A methionine on a helix near the N terminus marks the site studied here. The target is a peptidase S24/S26A/S26B/S26C domain-containing protein from Rikenellaceae, possibly just one domain of it, and the binder is a 118-residue nanobody. Every structure and binding change below is a computational prediction, not an observation.

Target: MKRTVPNRMLFAETRDQLLAGREVVVRVLGQSMLPFFRSGSRITLRPLREGDLRRGHVVLGETDNGHFVVHRILTVGDERVTLLGDGNTVGTETIPRERIYGIVDCGRLHLWLAERWMRLRPLRRYPLAILRRICRK

Starting nanobody: QVQLQESGGGLVQAGGSLRLSCAASGTISSIVAMGWYRQAPGKERELVAGILRSGRLLYADSVKSRFTISRDNAKNTVYLQMNSLKPEDTAVYYCAAYLRTDPYTEYWGQGTQVTVSS

Modelled complex:
Amino acid sequence: MKRTVPNRMLFAETRDQLLAGREVVVRVLGQSMLPFFRSGSRITLRPLREGDLRRGHVVLGETDNGHFVVHRILTVGDERVTLLGDGNTVGTETIPRERIYGIVDCGRLHLWLAERWMRLRPLRRYPLAILRRICRK
Amino acid sequence: QVQLQESGGGLVQAGGSLRLSCAASGTISSIVAMGWYRQAPGKERELVAGILRSGRLLYADSVKSRFTISRDNAKNTVYLQMNSLKPEDTAVYYCAAYLRTDPYTEYWGQGTQVTVSS
Repeated sequence: MKRTVPNRMLFAETRDQLLAGREVVVRVLGQSMLPFFRSGSRITLRPLREGDLRRGHVVLGETDNGHFVVHRILTVGDERVTLLGDGNTVGTETIPRERIYGIVDCGRLHLWLAERWMRLRPLRRYPLAILRRICRK
Repeated sequence: QVQLQESGGGLVQAGGSLRLSCAASGTISSIVAMGWYRQAPGKERELVAGILRSGRLLYADSVKSRFTISRDNAKNTVYLQMNSLKPEDTAVYYCAAYLRTDPYTEYWGQGTQVTVSS
């Protein structure tokens, strides 16, 4: 299924601001970051620093076809990083490291909970189905 | 507060051209991006073309060689020149503007209908 990202213009501007060294506040759209970020939640993206590309960190990335995602890092390879939304059970994105523009600062408890959530990947479809019905976005 | 007024829509035959205008008024100094989205019946709204404060241009792949976005800063107006129109371009075209706020604030026009007959 082909998707048009309605905020592509906004995220391209966000990329330009992050590359210029500025923080940007954006809204999470959709349910791809449930349960940690609901649709409409405000998140602050900051520019990347050395060492930021690590499993469990939430980043803004741009796919080869120009779509922007705010997803969690599953694995970090030499040249590419694999992302998955917290609200997804399948459908990873593998993105060149240079197309990751920003990061959400998350606290220690958040990262600990995120690791548990990542390890539950196939089984998390059940609580996600309930959450999607409740959140209806 | 920003108000966006679209104009220039209408009915045109396939292969024809239209030029859409979007005039911005109000507190426009904070606008960091402006552009055009479109929505056909039964479809989701999609980006058509955008222009960032940096001057960077964005285009949907389906319109890249046919449409041109431009900006007249003296008039606070963004234009979309649409050439070689196809029936698939039929949609309501919305102007959008994004302001640097925390988070970004988005403003939309009321939309202008573009209908391309075969």

Numbering is sequential along each chain and follows no antibody scheme. The target's Met9 lies among the binder's Ala33, Tyr37, Leu47, Leu58 and Tyr98. The nanobody's CDR2 follows the helix toward the target's Asp16, while CDR3 reaches the strand around the target's Val25. Each variant is compared with the parent, the best design so far.

## Variant 1: CDR1

For A33Y with M34A, predicted affinity is flagged sharply down. In the parent, binder Ala33 rests against the target's Met9, which Met34 only grazes. The variant has no reliable pose. A tyrosine may crowd Met9, or losing the methionine may unsettle the nanobody's core. The parent stays.

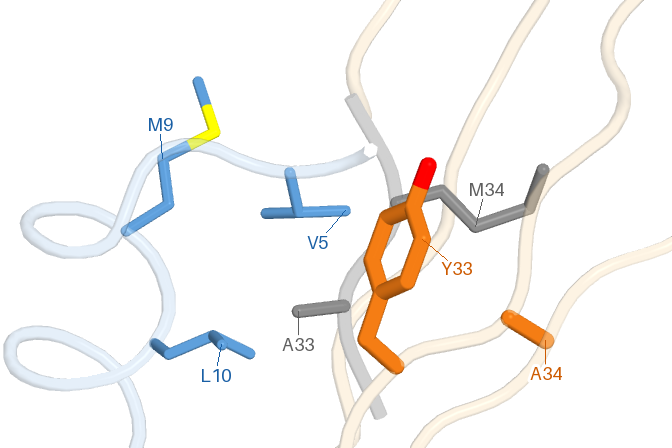
A33Y and M34A near target Val5, Met9 and Leu10, with old side chains gray, new ones orange and target residues blue. Dashes in these pictures mark polar contacts in a single prediction; some don't hold up in repeat predictions, and the text doesn't count them.

## Variant 2: CDR2 and CDR3

The variant carrying S54R, L58I and A96E is predicted to bind about as strongly as the parent. Binder position 54 gives up its hydrogen bond to the target's Asp16, and Ile58 keeps target Met9 but loses Ala12. Binder Glu96 adds a hydrogen bond to target Asn7 and leans on Met9. Gains and losses may cancel, and none of the mutations is kept.

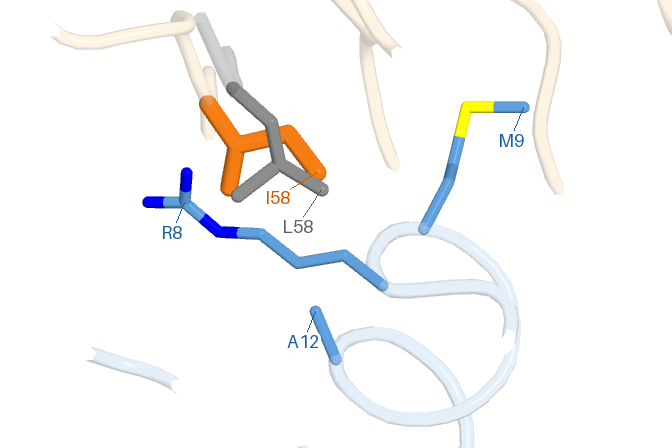
L58I beside target Arg8, Met9 and Ala12.

## Variant 3: CDR2

With L52G, the binder is expected to hold the target far less firmly. Binder Leu52 lies against the target's Ala12 and Glu13, and with glycine there the complex cannot be placed with confidence. The leucine probably provides needed nonpolar cover for the helix, and glycine may also loosen the loop. Leu52 stays.

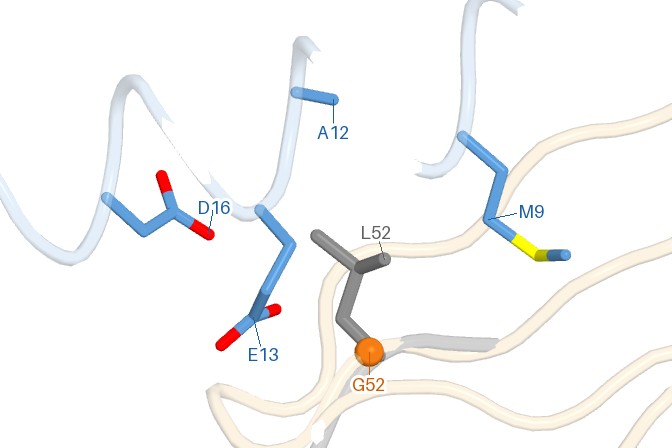
L52G beside target Met9, Ala12, Glu13 and Asp16.

## Variant 4: CDR3

For Y98V, predicted affinity is flagged sharply up. The binder's valine touches the target's Met9 and Leu10, just as the tyrosine does, but the surroundings change. Binder Tyr37 gains a hydrogen bond to the Met9 backbone, Tyr104 pairs backbone to backbone with target Val25, and Glu106 meets Leu10. The bond from binder Ser54 to target Asp16 is lost. The smaller side chain plausibly lets the nanobody seat more closely. This variant becomes the parent.

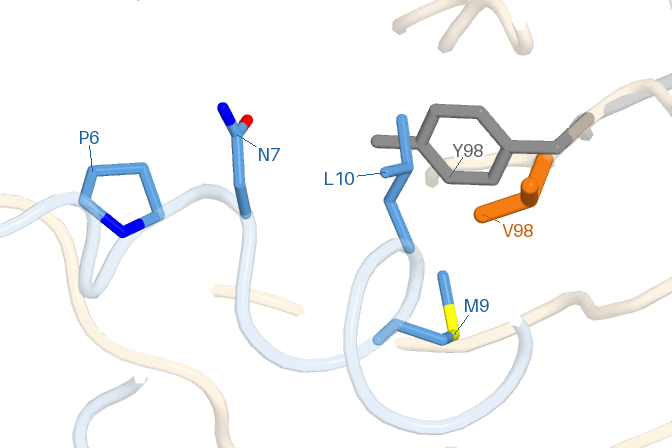
Y98V beside target Pro6, Asn7, Met9 and Leu10.

## Variant 5: CDR3

The D102E and T105V variant binds about as strongly as the parent in the prediction. Like the aspartate, binder Glu102 touches the target's Val25 and forms a salt bridge with its Arg42. Binder position 105 only brushes target Leu10 with either side chain. These conservative changes leave the interface much as it is, and neither is carried forward.

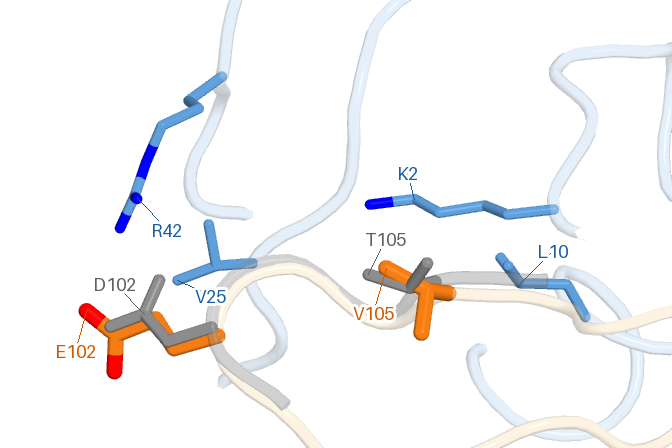
D102E and T105V with target Leu10, Val25 and Arg42.

## Variant 6: CDR2

With L58M, the binder is predicted to hold the target just about as firmly. Binder Met58 keeps the leucine's contacts with the target's Met9 and Ala12 and extends to Arg8. The extra reach brings no evident benefit, so the parent stays.

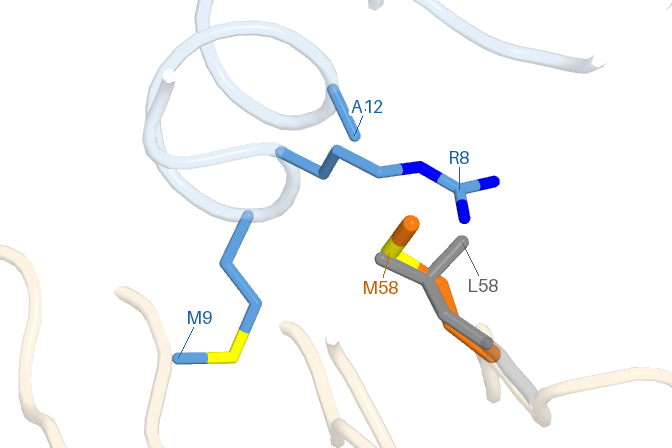
L58M beside target Arg8, Met9 and Ala12.

## Variant 7: CDR1 and CDR3

For A33I with D102N, computed affinity is flagged far down. Binder Ile33 spreads from the target's Met9 onto Leu10 and Glu13, but binder Tyr37 loses its bond to the Met9 backbone and Val98 loses touch with Met9. Binder Asn102 trades the salt bridge with target Arg42 for a hydrogen bond to the Val25 backbone. Crowding at position 33 would fit variant 1, although neither mutation is isolated. Both are dropped.

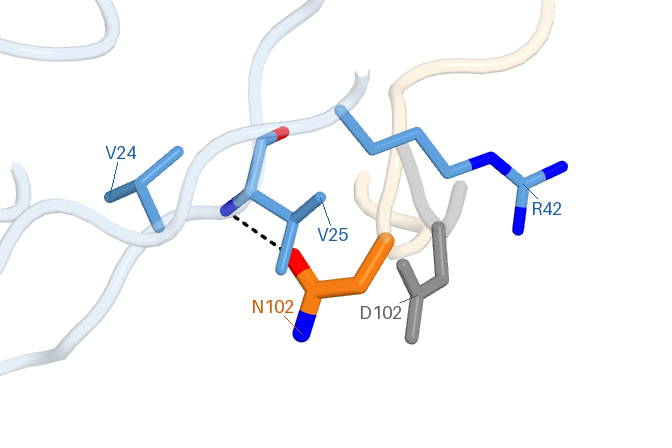
D102N beside target Val24, Val25 and Arg42.

## Variant 8: CDR3

The variant with D102G and Y104L is predicted to bind more strongly than the parent. Binder Leu104 keeps the contacts with the target's Leu10 and Val24 and the backbone pairing with Val25, and adds Thr14. Binder Gly102 gives up the salt bridge to target Arg42, which therefore seems dispensable. Elsewhere, binder Arg53 and Arg100 gain hydrogen bonds to target Glu13 and Gln17, respectively. Loop flexibility or better packing could be responsible. Both mutations enter the parent.

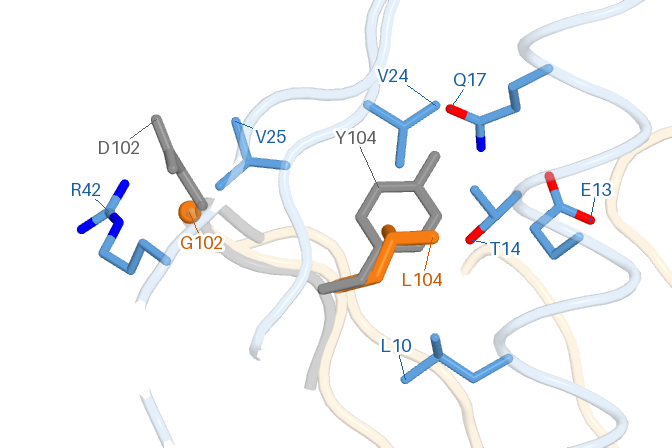
Y104L and D102G with target Leu10, Thr14, Val24, Val25 and Arg42.

## Variant 9: all three CDRs

With A33L, L58F and L104I, the modelled binder holds the target far less firmly. The pose shifts. Binder Leu33 reaches the target's Val5 as well as Met9, and Phe58 presses on Met9 and Ala12, while binder Tyr37 loses its hold on Met9. Binder Ile104 only skims target Leu10 and no longer pairs with Val25. Added bulk near Met9, or branching close to the backbone at 104, may push the nanobody out of register. The parent stays.

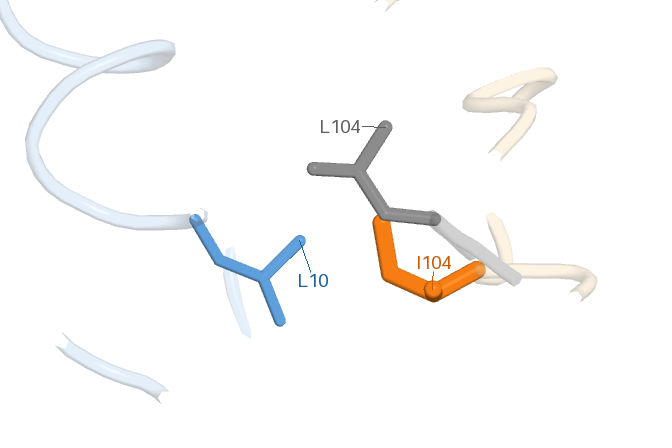
L104I near target Leu10, with the old binder laid onto the new pose.

## Variant 10: CDR1 and CDR3

For V32I, P103G and L104Y together, predicted affinity is flagged steeply down. Binder Ile32 has less contact with the target's Glu13 than the valine does. Binder Pro103 lies across target Val25, Val26, Arg27 and Arg42, and glycine gives up nearly all of that. Binder Tyr104 makes broader contacts, including a further backbone bond to target Arg27. Since earlier parents also carry Tyr104, suspicion falls more on the other mutations. None is kept.

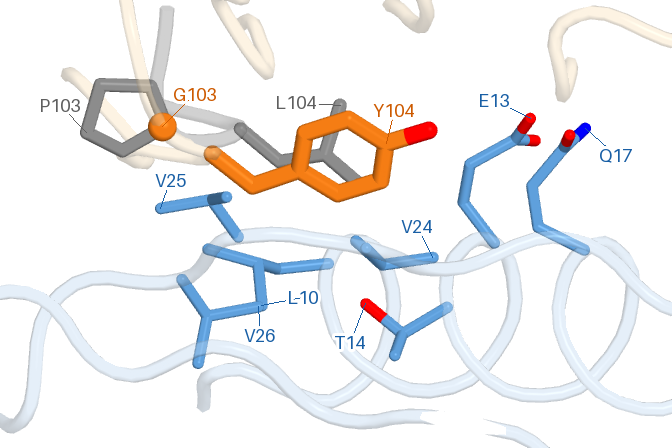
L104Y and P103G with target Leu10, Glu13, Thr14, Val24, Val25 and Val26.

## Variant 11: CDR1

The V32I and G35L variant is predicted to bind far less strongly than the parent. Binder Val32 sits against the target's Glu13, and Gly35 lies at the edge of its Met9. No trustworthy pose emerges after mutation. A leucine may fill space that Met9 needs, but V32I also appears in variant 10 and could contribute. The parent stays.

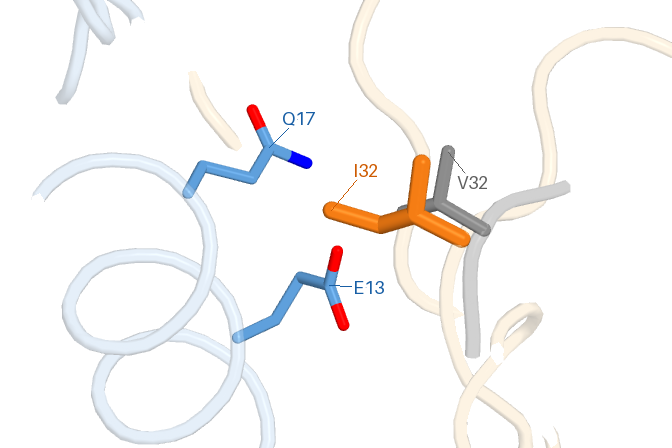
V32I near target Glu13 and Gln17, with the variant laid onto the earlier design's pose.

## Variant 12: CDR2

With L58M in the current parent, the binder is expected to hold the target about as firmly. Here binder Leu58 only grazes the target's Met9 and Ala12, and the methionine settles on Ala12. As in variant 6, the two nonpolar side chains seem interchangeable. Leucine stays.

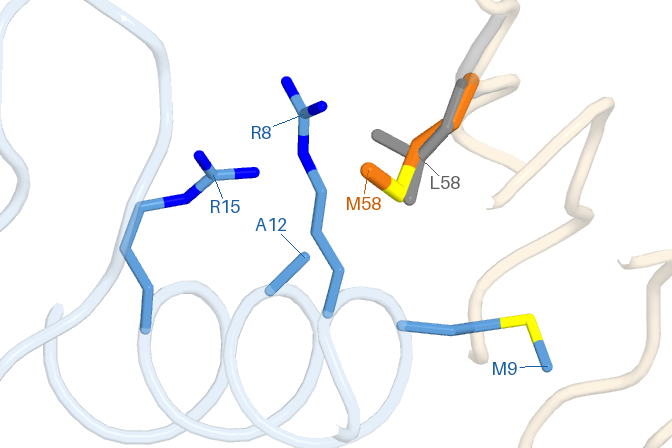
L58M beside target Arg8, Met9, Ala12 and Arg15.

## Variant 13: CDR2 and CDR3

For R53S, S54R and E106R together, predicted affinity is flagged up. Binder Ser53 keeps the backbone hydrogen bond to the target's Glu13, adds another through its side chain, and removes a positive charge near target Arg22. Binder Arg54 reaches target Ala20. Binder Arg106 retains the glutamate's hydrogen bond to target Asn7 but loses its packing against Met9 and Leu10. Relief of charge repulsion is a plausible cause, though no mutation is isolated. All three enter the parent.

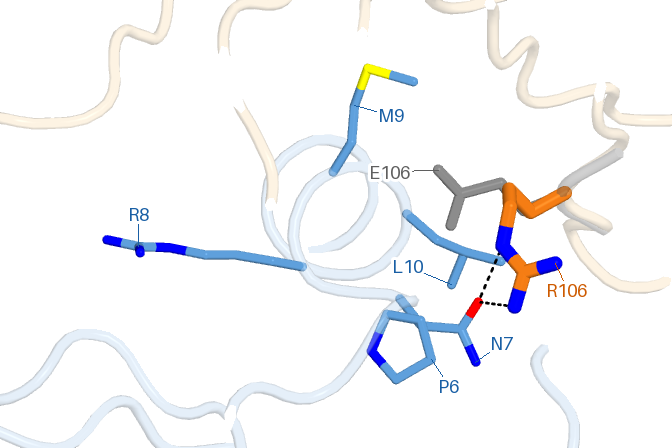
E106R beside target Pro6, Asn7, Met9 and Leu10.

## Variant 14: CDR2 and CDR3

The variant carrying G50S, A96Q and R100Y binds far less strongly than the parent in the model. It adopts a different pose. Binder positions 50 and 96 leave the edge of the target's Met9 for its Ala20. Binder position 100 loses its hydrogen bonds to target Gln17 and Glu23, and the tyrosine lands on target Glu98. Larger polar groups near Met9 may disfavor the original arrangement, but the causes cannot be separated. The parent stays.

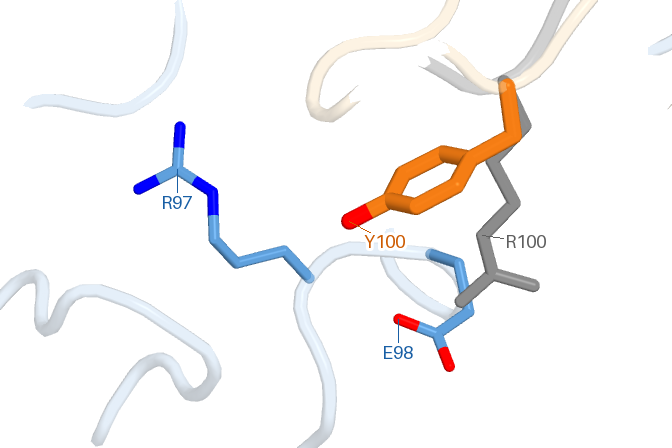
R100Y near target Arg97 and Glu98, with the old binder laid onto the new pose.

## Variant 15: CDR2 and CDR3

With R56E and T105E, the binder is predicted to hold the target less firmly. Binder Arg56 packs and forms a salt bridge with the target's Asp16, despite the nearby Arg15. Glutamate reverses this, pairing with Arg15 while facing the like charge of Asp16. Binder Glu105 gains a salt bridge to target Arg27, but binder Ala33 and Leu58 lose Met9, and Arg54 loses Ala20. The new ion pairs apparently fail to make up for the looser fit along the helix. Neither mutation is kept.

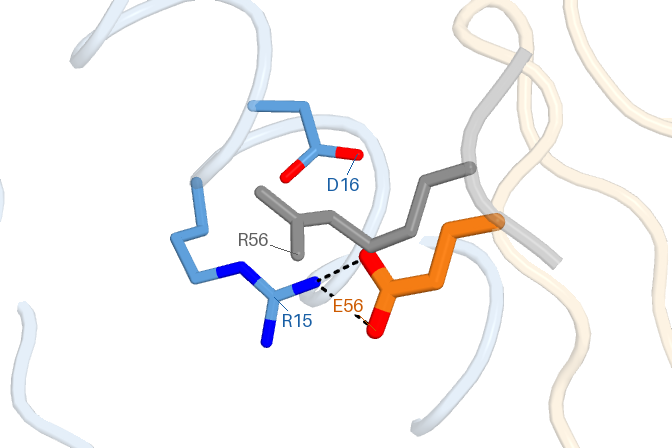
R56E beside target Arg15 and Asp16.

## Variant 16: CDR3

For L104Y alone, predicted affinity is flagged essentially flat. Binder Tyr104 keeps the target's Leu10, Glu13 and Val24 and the backbone pairing with Val25, but loses Thr14. Binder Arg100 also loses its hydrogen bonds, while Ser53 gains one to target Gln17. Either residue seems to fit at 104, which cautions against crediting leucine alone in variant 8. The parent stays.

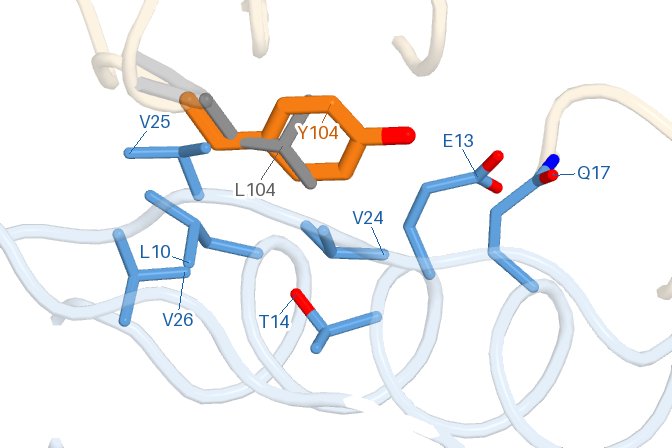
L104Y with target Leu10, Glu13, Thr14, Val24 and Val25.

## Variant 17: CDR3

The R100H variant is predicted to bind about as strongly as the parent. Binder Arg100 hydrogen-bonds to the target's Gln17 and to the backbone of Glu23, but sits near the positive Arg22. Histidine only brushes Gln17. The lost bonds and the relieved repulsion may offset each other. The parent stays.

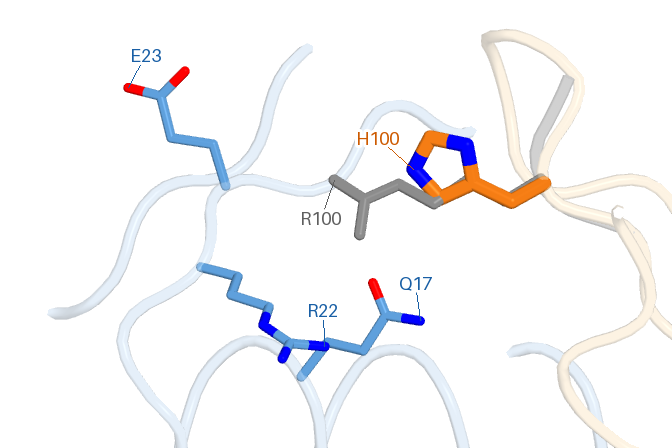
R100H beside target Gln17, Arg22 and Glu23.

## The resulting design

The best design is variant 13, which carries R53S, S54R, Y98V, D102G, Y104L and E106R. It is predicted to bind far more strongly than the starting nanobody, and its interface is modelled with confidence.

Final nanobody: QVQLQESGGGLVQAGGSLRLSCAASGTISSIVAMGWYRQAPGKERELVAGILSRGRLLYADSVKSRFTISRDNAKNTVYLQMNSLKPEDTAVYYCAAVLRTGPLTRYWGQGTQVTVSS

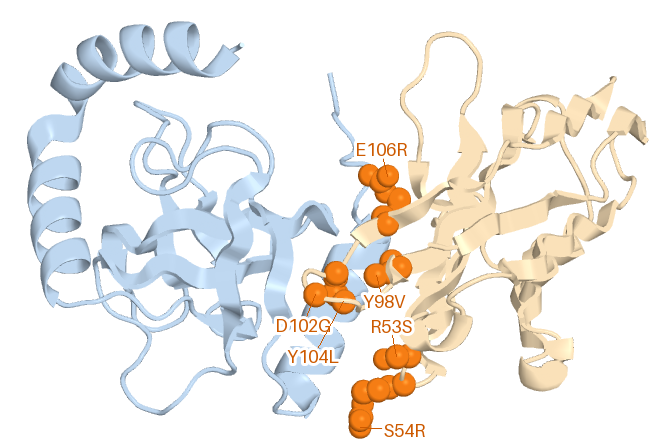
The whole final complex, with the target pale blue, the binder pale orange and side chains that differ from the start as orange spheres.

## What this target wants

The predictions favor a close, uncrowded fit around the target's Met9 and Leu10. Valine suits binder position 98 far better than tyrosine, the only gain traced to a single mutation. Binder Tyr37 bonds to the backbone of target Pro6 and Met9. Small residues look safest at binder positions 33, 35 and 50: every variant enlarging one fares far worse, though always with other mutations present.

Along the helix, the predictions favor nonpolar cover from binder Leu52 over target Ala12 and Glu13, with Val32 alongside. They also lean toward a small hydrogen-bonding residue at binder position 53 and an arginine at 56 facing target Asp16, on evidence from combined mutations. Binder position 58 accepts leucine or methionine.

At the strand, the favored arrangement is binder Pro103 followed by leucine or tyrosine at 104, packed between target Leu10 and Val24 and paired with the Val25 backbone. The salt bridge from binder position 102 and the hydrogen bonds from 100 appear optional. The predictions argue against stripping the side chains from binder Leu52 or Pro103, adding bulk around target Met9, or gaining peripheral salt bridges at the cost of helix packing.